Interviewer: The surface this nanobody covers on the endoribonuclease YbeY takes in an exposed strand, neighbouring helices and a loop.

The target sequence is: MLMGVARRVLAWERAPAGSRVEITLLSAAAMRRLNRRATGRRGLTDVIAYALPQPDGRLVGDVYICPAAAARVARNGVGMNEELMRLAVHGTLHVLGYDHPESARRTRSAMWRLQERYVQRLVRSRR

The starting binder is: QVQLQESGGGLVQAGGSLRLSCAASRSLYNLLATNWYRQPPGMQRELVATIASDGGTKYADSVKGRFTISRDRARNTVYLQMNSLKPEDTGVYYCNADLGYSPYNFLLLYWGQGTQVTVSS

A model of the two together, with the target as the first chain:
């Protein structure tokens, strides 16, 4: 499950004490409402992440995931739970300030490699 | 860590001008748009102006012709030039950056802390 994914990533990254990332799953209807409120745009998105760094250096954020929307881009041969976990890790790393290029080099980036390492750790720990 | 810092707010007489700045602490990959919003006293936050990554601009009807949004890429800064200010332009002005990522439709939102603009009659 996604419970504790953000907490584990924050610990592995040694984020400043008091840093917090919350992961929330939304229905399609709820995500449409959030997208309109947050961006003024209509329609559905897979993830909305807020990066809210604090003046005292704490890293705070929220990651909203719509499983129904995300299912359309799920990779073949990978279960939906693993893909949701990947989104949660990806969003948490962005809140922590990681970034990556948008090209084919995305999957060779340092952030992507770190993400996949963390996803594999999480997958193994669920046996 | 990316931070957005707004500055340039203050108290100004009606008819006057202010220039707001939104400085990013570093350049942003995958920027879709930088936006200025405002929140008048007791009202909901509203979009004022947008500058897209390709340079295209949009304005709310209430500010069209009076406000100009612009970008200085070298300084990672977006400006809002506000001319012919009216008391109804009073509010907290927020800078926001929207970043988009593939293959998921993934939106990452950075928001600044806001800067107060007060226009007296």
């Amino acid at each position: 499950m996604l419970m504790g994914v953000a907490r584990r990533v924050l610990a592995w990254e040694r984020a400043p004490a008091g840093s917090r990332v919350e992961i929330t799953l939304l229905s399609a209807a709820a995500m449409r409402r959030l997208n309109r409120r947050a961006t003024g745009r209509r329609g559905l998105t897979d993830v909305i992440a807020y990066a809210l760094p604090q003046p005292d250096g704490r890293l705070v954020g929220d990651v909203y995931i719509c499983p129904a929307a995300a299912a359309r881009v799920a990779r073949n041969g990978v279960g939906m739970n693993e893909e949701l976990m990947r989104l949660a890790v990806h969003g948490t790393l962005h809140v922590l300030g990681y970034d990556h290029p948008e090209s084919a080099r995305r999957t060779r980036s340092a952030m992507w490699r770190l993400q996949e390492r963390y996803v594999q750790r999480l997958v193994r720990s669920r046996r | 860590q990316v931070q957005l810092q707004e500055s340039g707010g203050g108290l100004v007489q009606a008819g006057g001008s202010l220039r707001l700045s939104c400085a990013a602490s570093r350049s942003l990959y995958n920027l879709l748009a930088t936006n200025w919003y405002r929140q008048p006293p007791g009202m909901q936050r509203e979009l004022v102006a947008t500058i897209a990554s390709d340079g295209g601009t949009k304005y709310a009807d209430s500010v069209k012709g009076r406000f100009t949004i612009s970008r200085d890429r070298a300084r990672n800064t977006v400006y809002l030039q506000m001319n012919s200010l009216k008391p109804e332009d009073t509010g907290v002005y927020y800078c926001n950056a929207d970043l988009g990522y593939s293959p998921y439709n993934f939106l990452l939102l950075y928001w600044g802390q806001g800067t107060q603009v007060t226009v007296s009659s």

How do they meet?

Designer: Mostly through the binder's CDR3 loop, which pairs backbone to backbone with the target from Asp46 to Ala51. Numbering is sequential along each chain, without an antibody scheme. All structures and outcomes here are computed predictions, not laboratory measurements.

Interviewer: What happens on mutating the binder's asparagine 105 to phenylalanine and phenylalanine 106 to tryptophan?

Designer: The variant ranks far lower than the start. Originally, Asn105 lies against the target's Thr45 and Asp46, and Phe106 against its Val47, His90 and His94. Larger rings may crowd this area, but the new structure is too uncertain to tell.

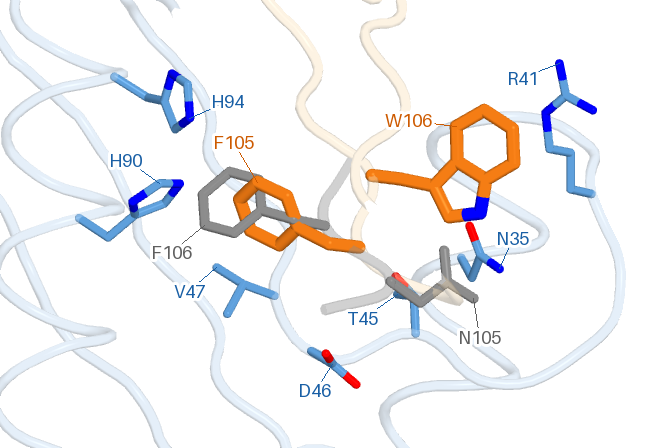
Asparagine 105 to phenylalanine and phenylalanine 106 to tryptophan, with old side chains gray, new ones orange, and target residues including Asp46 and His94 blue. Only one of the repeated predictions is pictured each time, with dashes for its possible hydrogen bonds; the text goes by what most predictions agree on, which may be fewer bonds.

Interviewer: And proline 103 to glutamine, tyrosine 104 to methionine, asparagine 105 to leucine and leucine 109 to tyrosine?

Designer: They are predicted to destabilize the complex greatly, leaving no reliable placement. Methionine cannot reproduce the hydrogen bond from Tyr104 to the target's Glu83, though any of the mutations could be responsible.

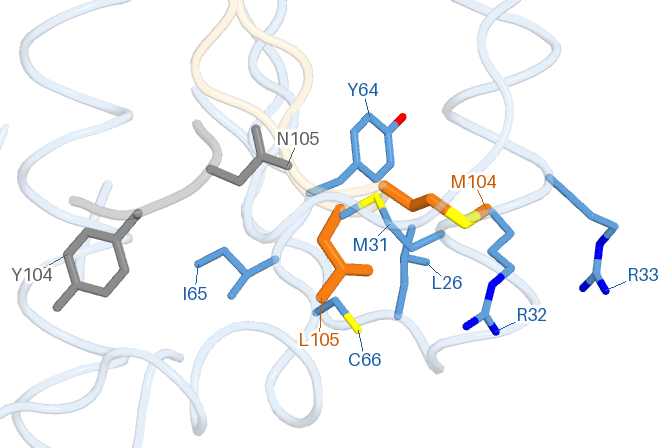
Tyrosine 104 to methionine and asparagine 105 to leucine, overlaid on the earlier pose, with target Tyr64 and Ile65.

Interviewer: What about tyrosine 104 to tryptophan, phenylalanine 106 to leucine and leucine 109 to glutamate?

Designer: This step ranks much lower, and its geometry is unresolved. Leu109 ordinarily rests on the target's Ile48 and Tyr50, a hydrophobic patch where a charge would plausibly be costly.

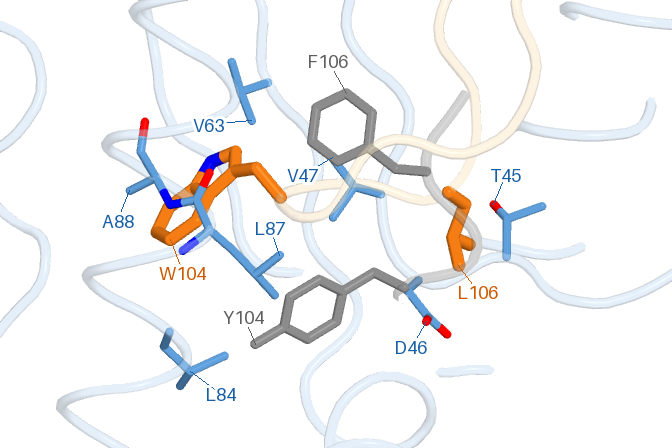
Tyrosine 104 to tryptophan and phenylalanine 106 to leucine, overlaid on the earlier pose, with target Val47 and Leu87.

Interviewer: Serine 102 to alanine with tyrosine 104 to aspartate?

Designer: Far lower, with no dependable structure. Ser102 bonds to the target through its backbone, which alanine retains. That casts suspicion on aspartate, a short, charged substitute for a ring touching the target's Val73 and Leu87.

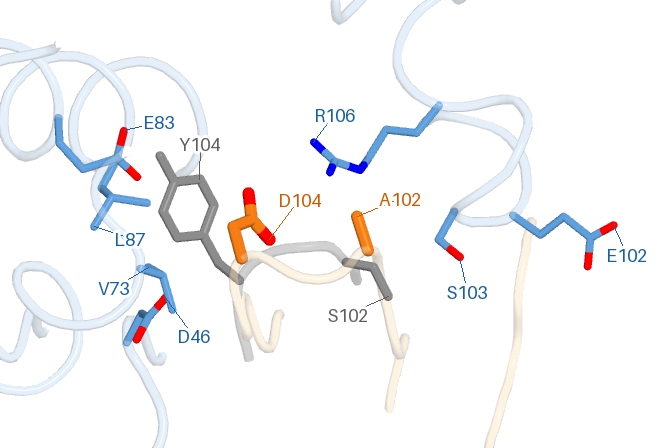
Serine 102 to alanine and tyrosine 104 to aspartate, with target Val73, Leu87 and Glu102.

Interviewer: How do proline 103 to valine, asparagine 105 to leucine and leucine 109 to glutamine fare?

Designer: Strong destabilization is predicted, and the binder's position is unclear. Polarity may be mismatched: leucine replaces an amide beside the target's Asp46, while an amide replaces leucine beside its Ile48.

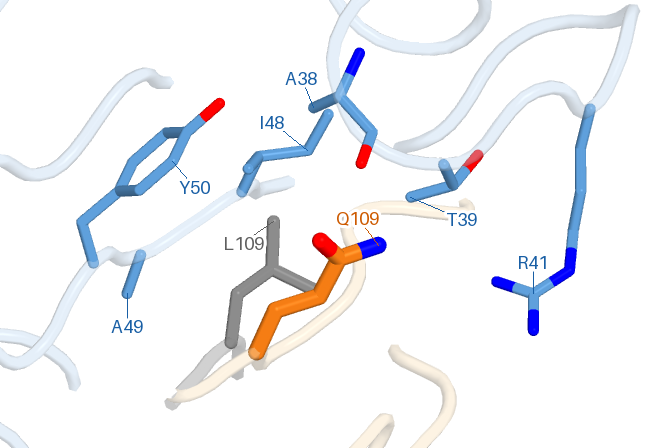
Leucine 109 to glutamine, overlaid on the earlier pose, with target Ile48 and Tyr50.

Interviewer: Take tyrosine 29 to leucine, leucine 107 to proline, leucine 108 to phenylalanine and leucine 109 to phenylalanine.

Designer: That ranks far lower, without a trustworthy arrangement. The Leu107 backbone pairs with the target's Val47 and Ala49. Proline has no amide hydrogen to donate, so it could break that pairing, although its effect is not isolated.

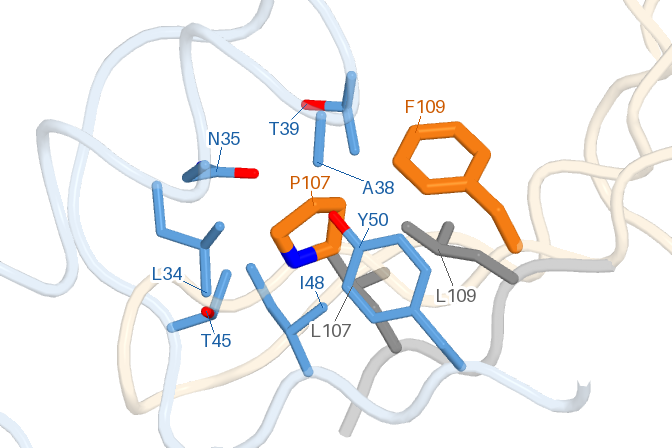
Leucine 107 to proline and leucine 109 to phenylalanine, overlaid on the earlier pose, with target Ile48 and Tyr50.

Interviewer: What of tyrosine 29 to proline, tyrosine 101 to asparagine and serine 102 to alanine?

Designer: The variant ranks much lower and cannot be placed reliably. Tyr101 lies against the target's His94 and His100 and hydrogen bonds to its Asp99. Asparagine is probably too short to do both.

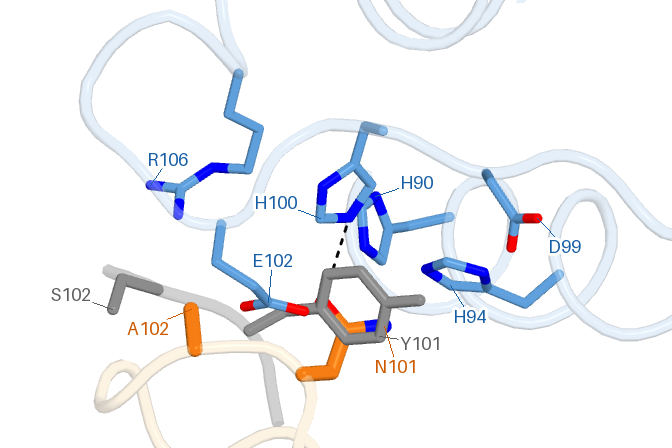
Tyrosine 101 to asparagine and serine 102 to alanine, with target His94, Asp99 and His100.

Interviewer: And tyrosine 29 to lysine, tyrosine 104 to glutamine and leucine 109 to asparagine?

Designer: These are predicted to destabilize the complex severely. The new contacts are uncertain, but polar replacements may cover the target's Leu87 and Ile48 poorly compared with Tyr104 and Leu109.

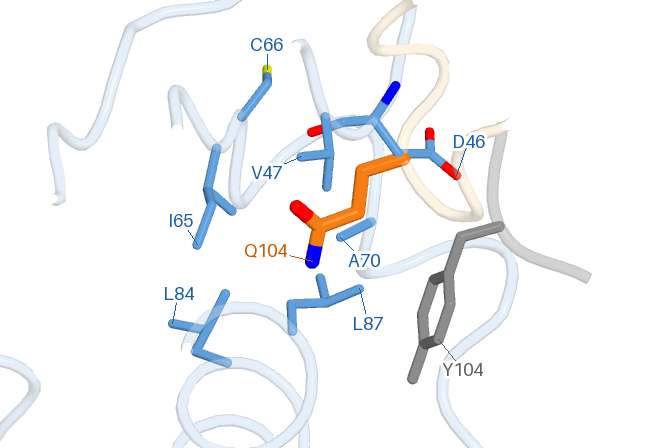
Tyrosine 104 to glutamine, overlaid on the earlier pose, with target Leu84 and Leu87.

Interviewer: Serine 102 to arginine with proline 103 to tyrosine?

Designer: This ranks higher and becomes the working design. Pro103 only grazed the target, whereas Tyr103 lies against its Arg106 and Trp112, both good partners for an aromatic ring. Arg102 simply keeps the backbone bond to target Glu102, so the ring is the likelier contributor. Elsewhere, Tyr104 gains target His90, while Trp111 leaves target Tyr50.

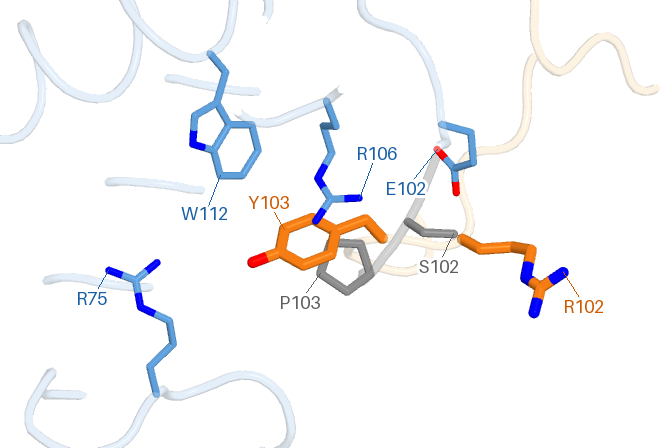
Serine 102 to arginine and proline 103 to tyrosine, with target Glu102, Arg106 and Trp112.

Interviewer: From there, leucine 107 to valine and leucine 109 to tyrosine?

Designer: The pair ranks far below the working design, with no convincing placement. Both leucines pair with the target strand and touch its Ile48. Shortening one while enlarging the other may spoil that fit.

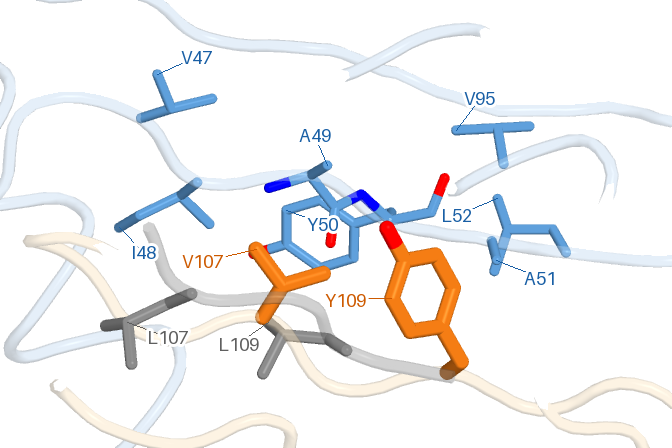
Leucine 107 to valine and leucine 109 to tyrosine, overlaid on the earlier pose, with target Ile48 and Tyr50.

Interviewer: What about tyrosine 29 to serine, aspartate 98 to leucine and phenylalanine 106 to leucine?

Designer: They are predicted to stabilize the complex, and all carry forward. Position 98 trades a salt bridge with target Arg41 for packing on target Thr39. Leu106 touches less than the ring did but keeps the target's Val47 and His94, and Ser29, like the tyrosine, only brushes its Asp99. The binder's Asn30 also gains a hydrogen bond to target Glu102. No single mutation can claim the gain, but leucine at 106, seen earlier in a losing combination, is evidently tolerable here.

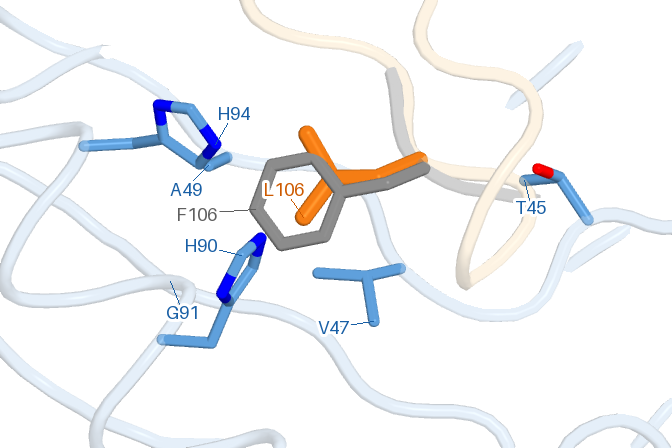
Phenylalanine 106 to leucine, with target Val47, His90 and His94.

Interviewer: And leucine 98 to isoleucine, tyrosine 103 to phenylalanine, leucine 107 to isoleucine and tyrosine 110 to leucine?

Designer: This set ranks higher, making it the working design. Ile98 stays on target Thr39. Phe103 gives up a hydrogen bond to the target's Arg75 but keeps its Arg106 and Trp112. Ile107 retains the backbone pairing while losing side-chain packing, and Leu110 scarcely reaches target Ala51, where tyrosine rested. Those losses do not explain the gain. New contacts elsewhere might: Leu32 meets target Arg41, and Leu109 meets target Ala38.

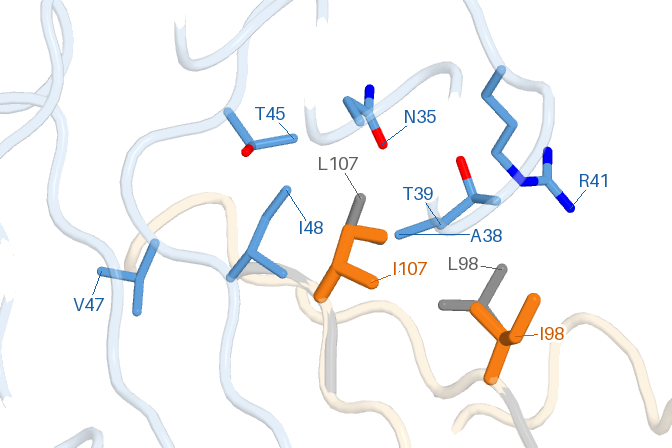
Leucine 98 to isoleucine and leucine 107 to isoleucine, with target Thr39, Arg41 and Val47.

Interviewer: Consider tyrosine 101 to tryptophan, tyrosine 104 to methionine, asparagine 105 to glutamine and leucine 109 to methionine.

Designer: A large destabilization is predicted. Trp101 and Met109 preserve most contacts, but Met104 loses the target's Val73 and Trp112, and Gln105 loses the hydrogen bond to its Leu44 backbone. The broad ring and shorter amide seem to fit better.

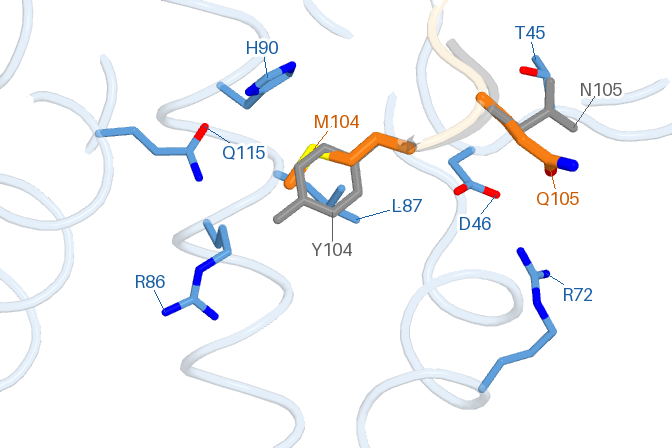
Tyrosine 104 to methionine and asparagine 105 to glutamine, with target Asp46, Leu87 and His90.

Interviewer: Isoleucine 98 to valine with leucine 108 to histidine?

Designer: It ranks much lower. Val98 still touches the target's Thr39, and His108 its Ala49 and His94, so their contacts explain little. Burying a polar ring may be costly, and Asn105 loses its backbone bond with target Val47.

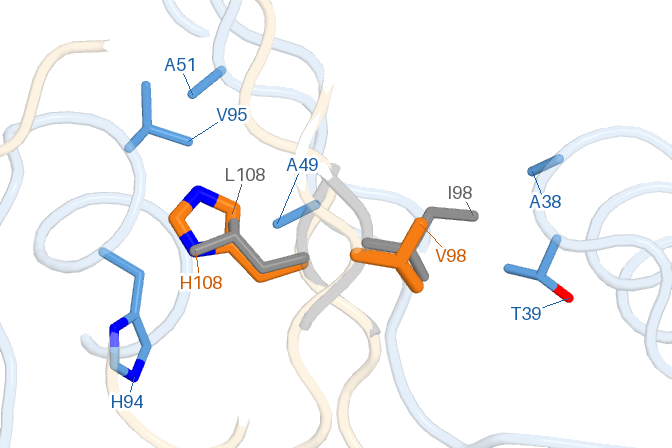
Isoleucine 98 to valine and leucine 108 to histidine, with target Thr39, Ala49 and His94.

Interviewer: How about tyrosine 104 to serine and asparagine 105 to arginine?

Designer: That step ranks lower. Serine gives up the tyrosine's packing on the target's Val73, Arg86, Leu87, His90 and Trp112. Arg105 gains a salt bridge to target Asp46, but sits near the positive charge of target Arg72, which may offset the benefit.

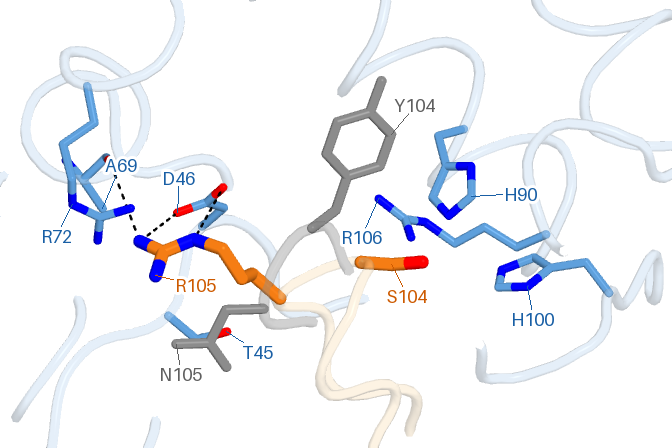
Tyrosine 104 to serine and asparagine 105 to arginine, with target Asp46, Arg72 and His90.

Interviewer: And leucine 106 to valine with leucine 108 to histidine?

Designer: Together they are predicted to destabilize the complex sharply. The shorter Val106 no longer reaches target His94. His108 adds a hydrogen bond to that residue's backbone, yet Asn105 again loses its pairing with target Val47. Histidine may disturb the strand, though it never appears alone.

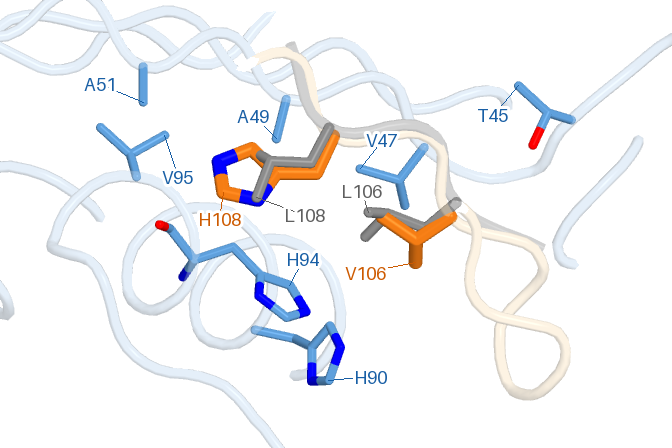
Leucine 106 to valine and leucine 108 to histidine, with target Val47, Ala49 and His94.

Interviewer: What of phenylalanine 103 to glycine, asparagine 105 to serine, isoleucine 107 to leucine and leucine 110 to tyrosine?

Designer: The variant ranks far lower. Leu107 and Tyr110 regain the target's Ile48 and Ala51, and Ser105 bonds to its Thr45 instead of Leu44. However, glycine removes the ring from target Arg106 and Trp112 and may loosen the loop. The binder's Trp111 also loses its backbone bond with target Ala51.

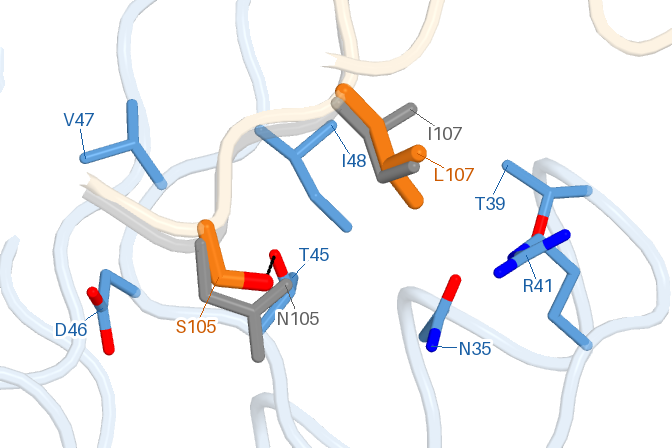
Asparagine 105 to serine and isoleucine 107 to leucine, with target Thr45, Asp46 and Ile48.

Interviewer: Which design comes out best overall?

Designer: The working design carrying Ser29, Ile98, Arg102, Phe103, Leu106, Ile107 and Leu110. It ranks far higher than the start, and its interface is confidently predicted.

Its sequence is: QVQLQESGGGLVQAGGSLRLSCAASRSLSNLLATNWYRQPPGMQRELVATIASDGGTKYADSVKGRFTISRDRARNTVYLQMNSLKPEDTGVYYCNAILGYRFYNLILLLWGQGTQVTVSS

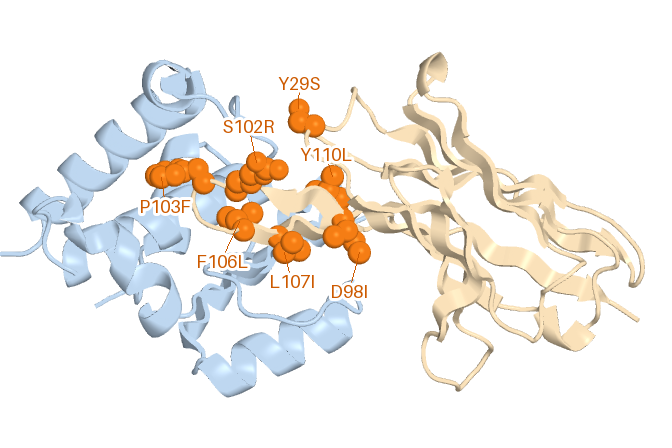
The final complex, with the target pale blue, the binder pale orange and side chains that differ from the start as orange spheres.

Interviewer: So what does this target want from a binder?

Designer: The predictions favor a CDR3 whose backbone, at 105, 107, 109 and the adjoining 111, pairs with the target from Asp46 to Ala51. Along that stretch they prefer asparagine at 105 and leucine or isoleucine from 106 to 109, with another aliphatic residue at 98 against target Thr39. They also favor aromatic rings: Tyr101 by the target's His94 and Asp99, a ring at 103 against its Arg106 and Trp112, and Tyr104 against its Leu87 and His90.

Because the mutations come in groups, the warnings are inferences. Avoid proline in the paired strand, polar or bulky replacements at 108 and 109, anything shorter than leucine at 106, and removing those rings. An added hydrogen bond or salt bridge is not expected to make up reliably for lost packing.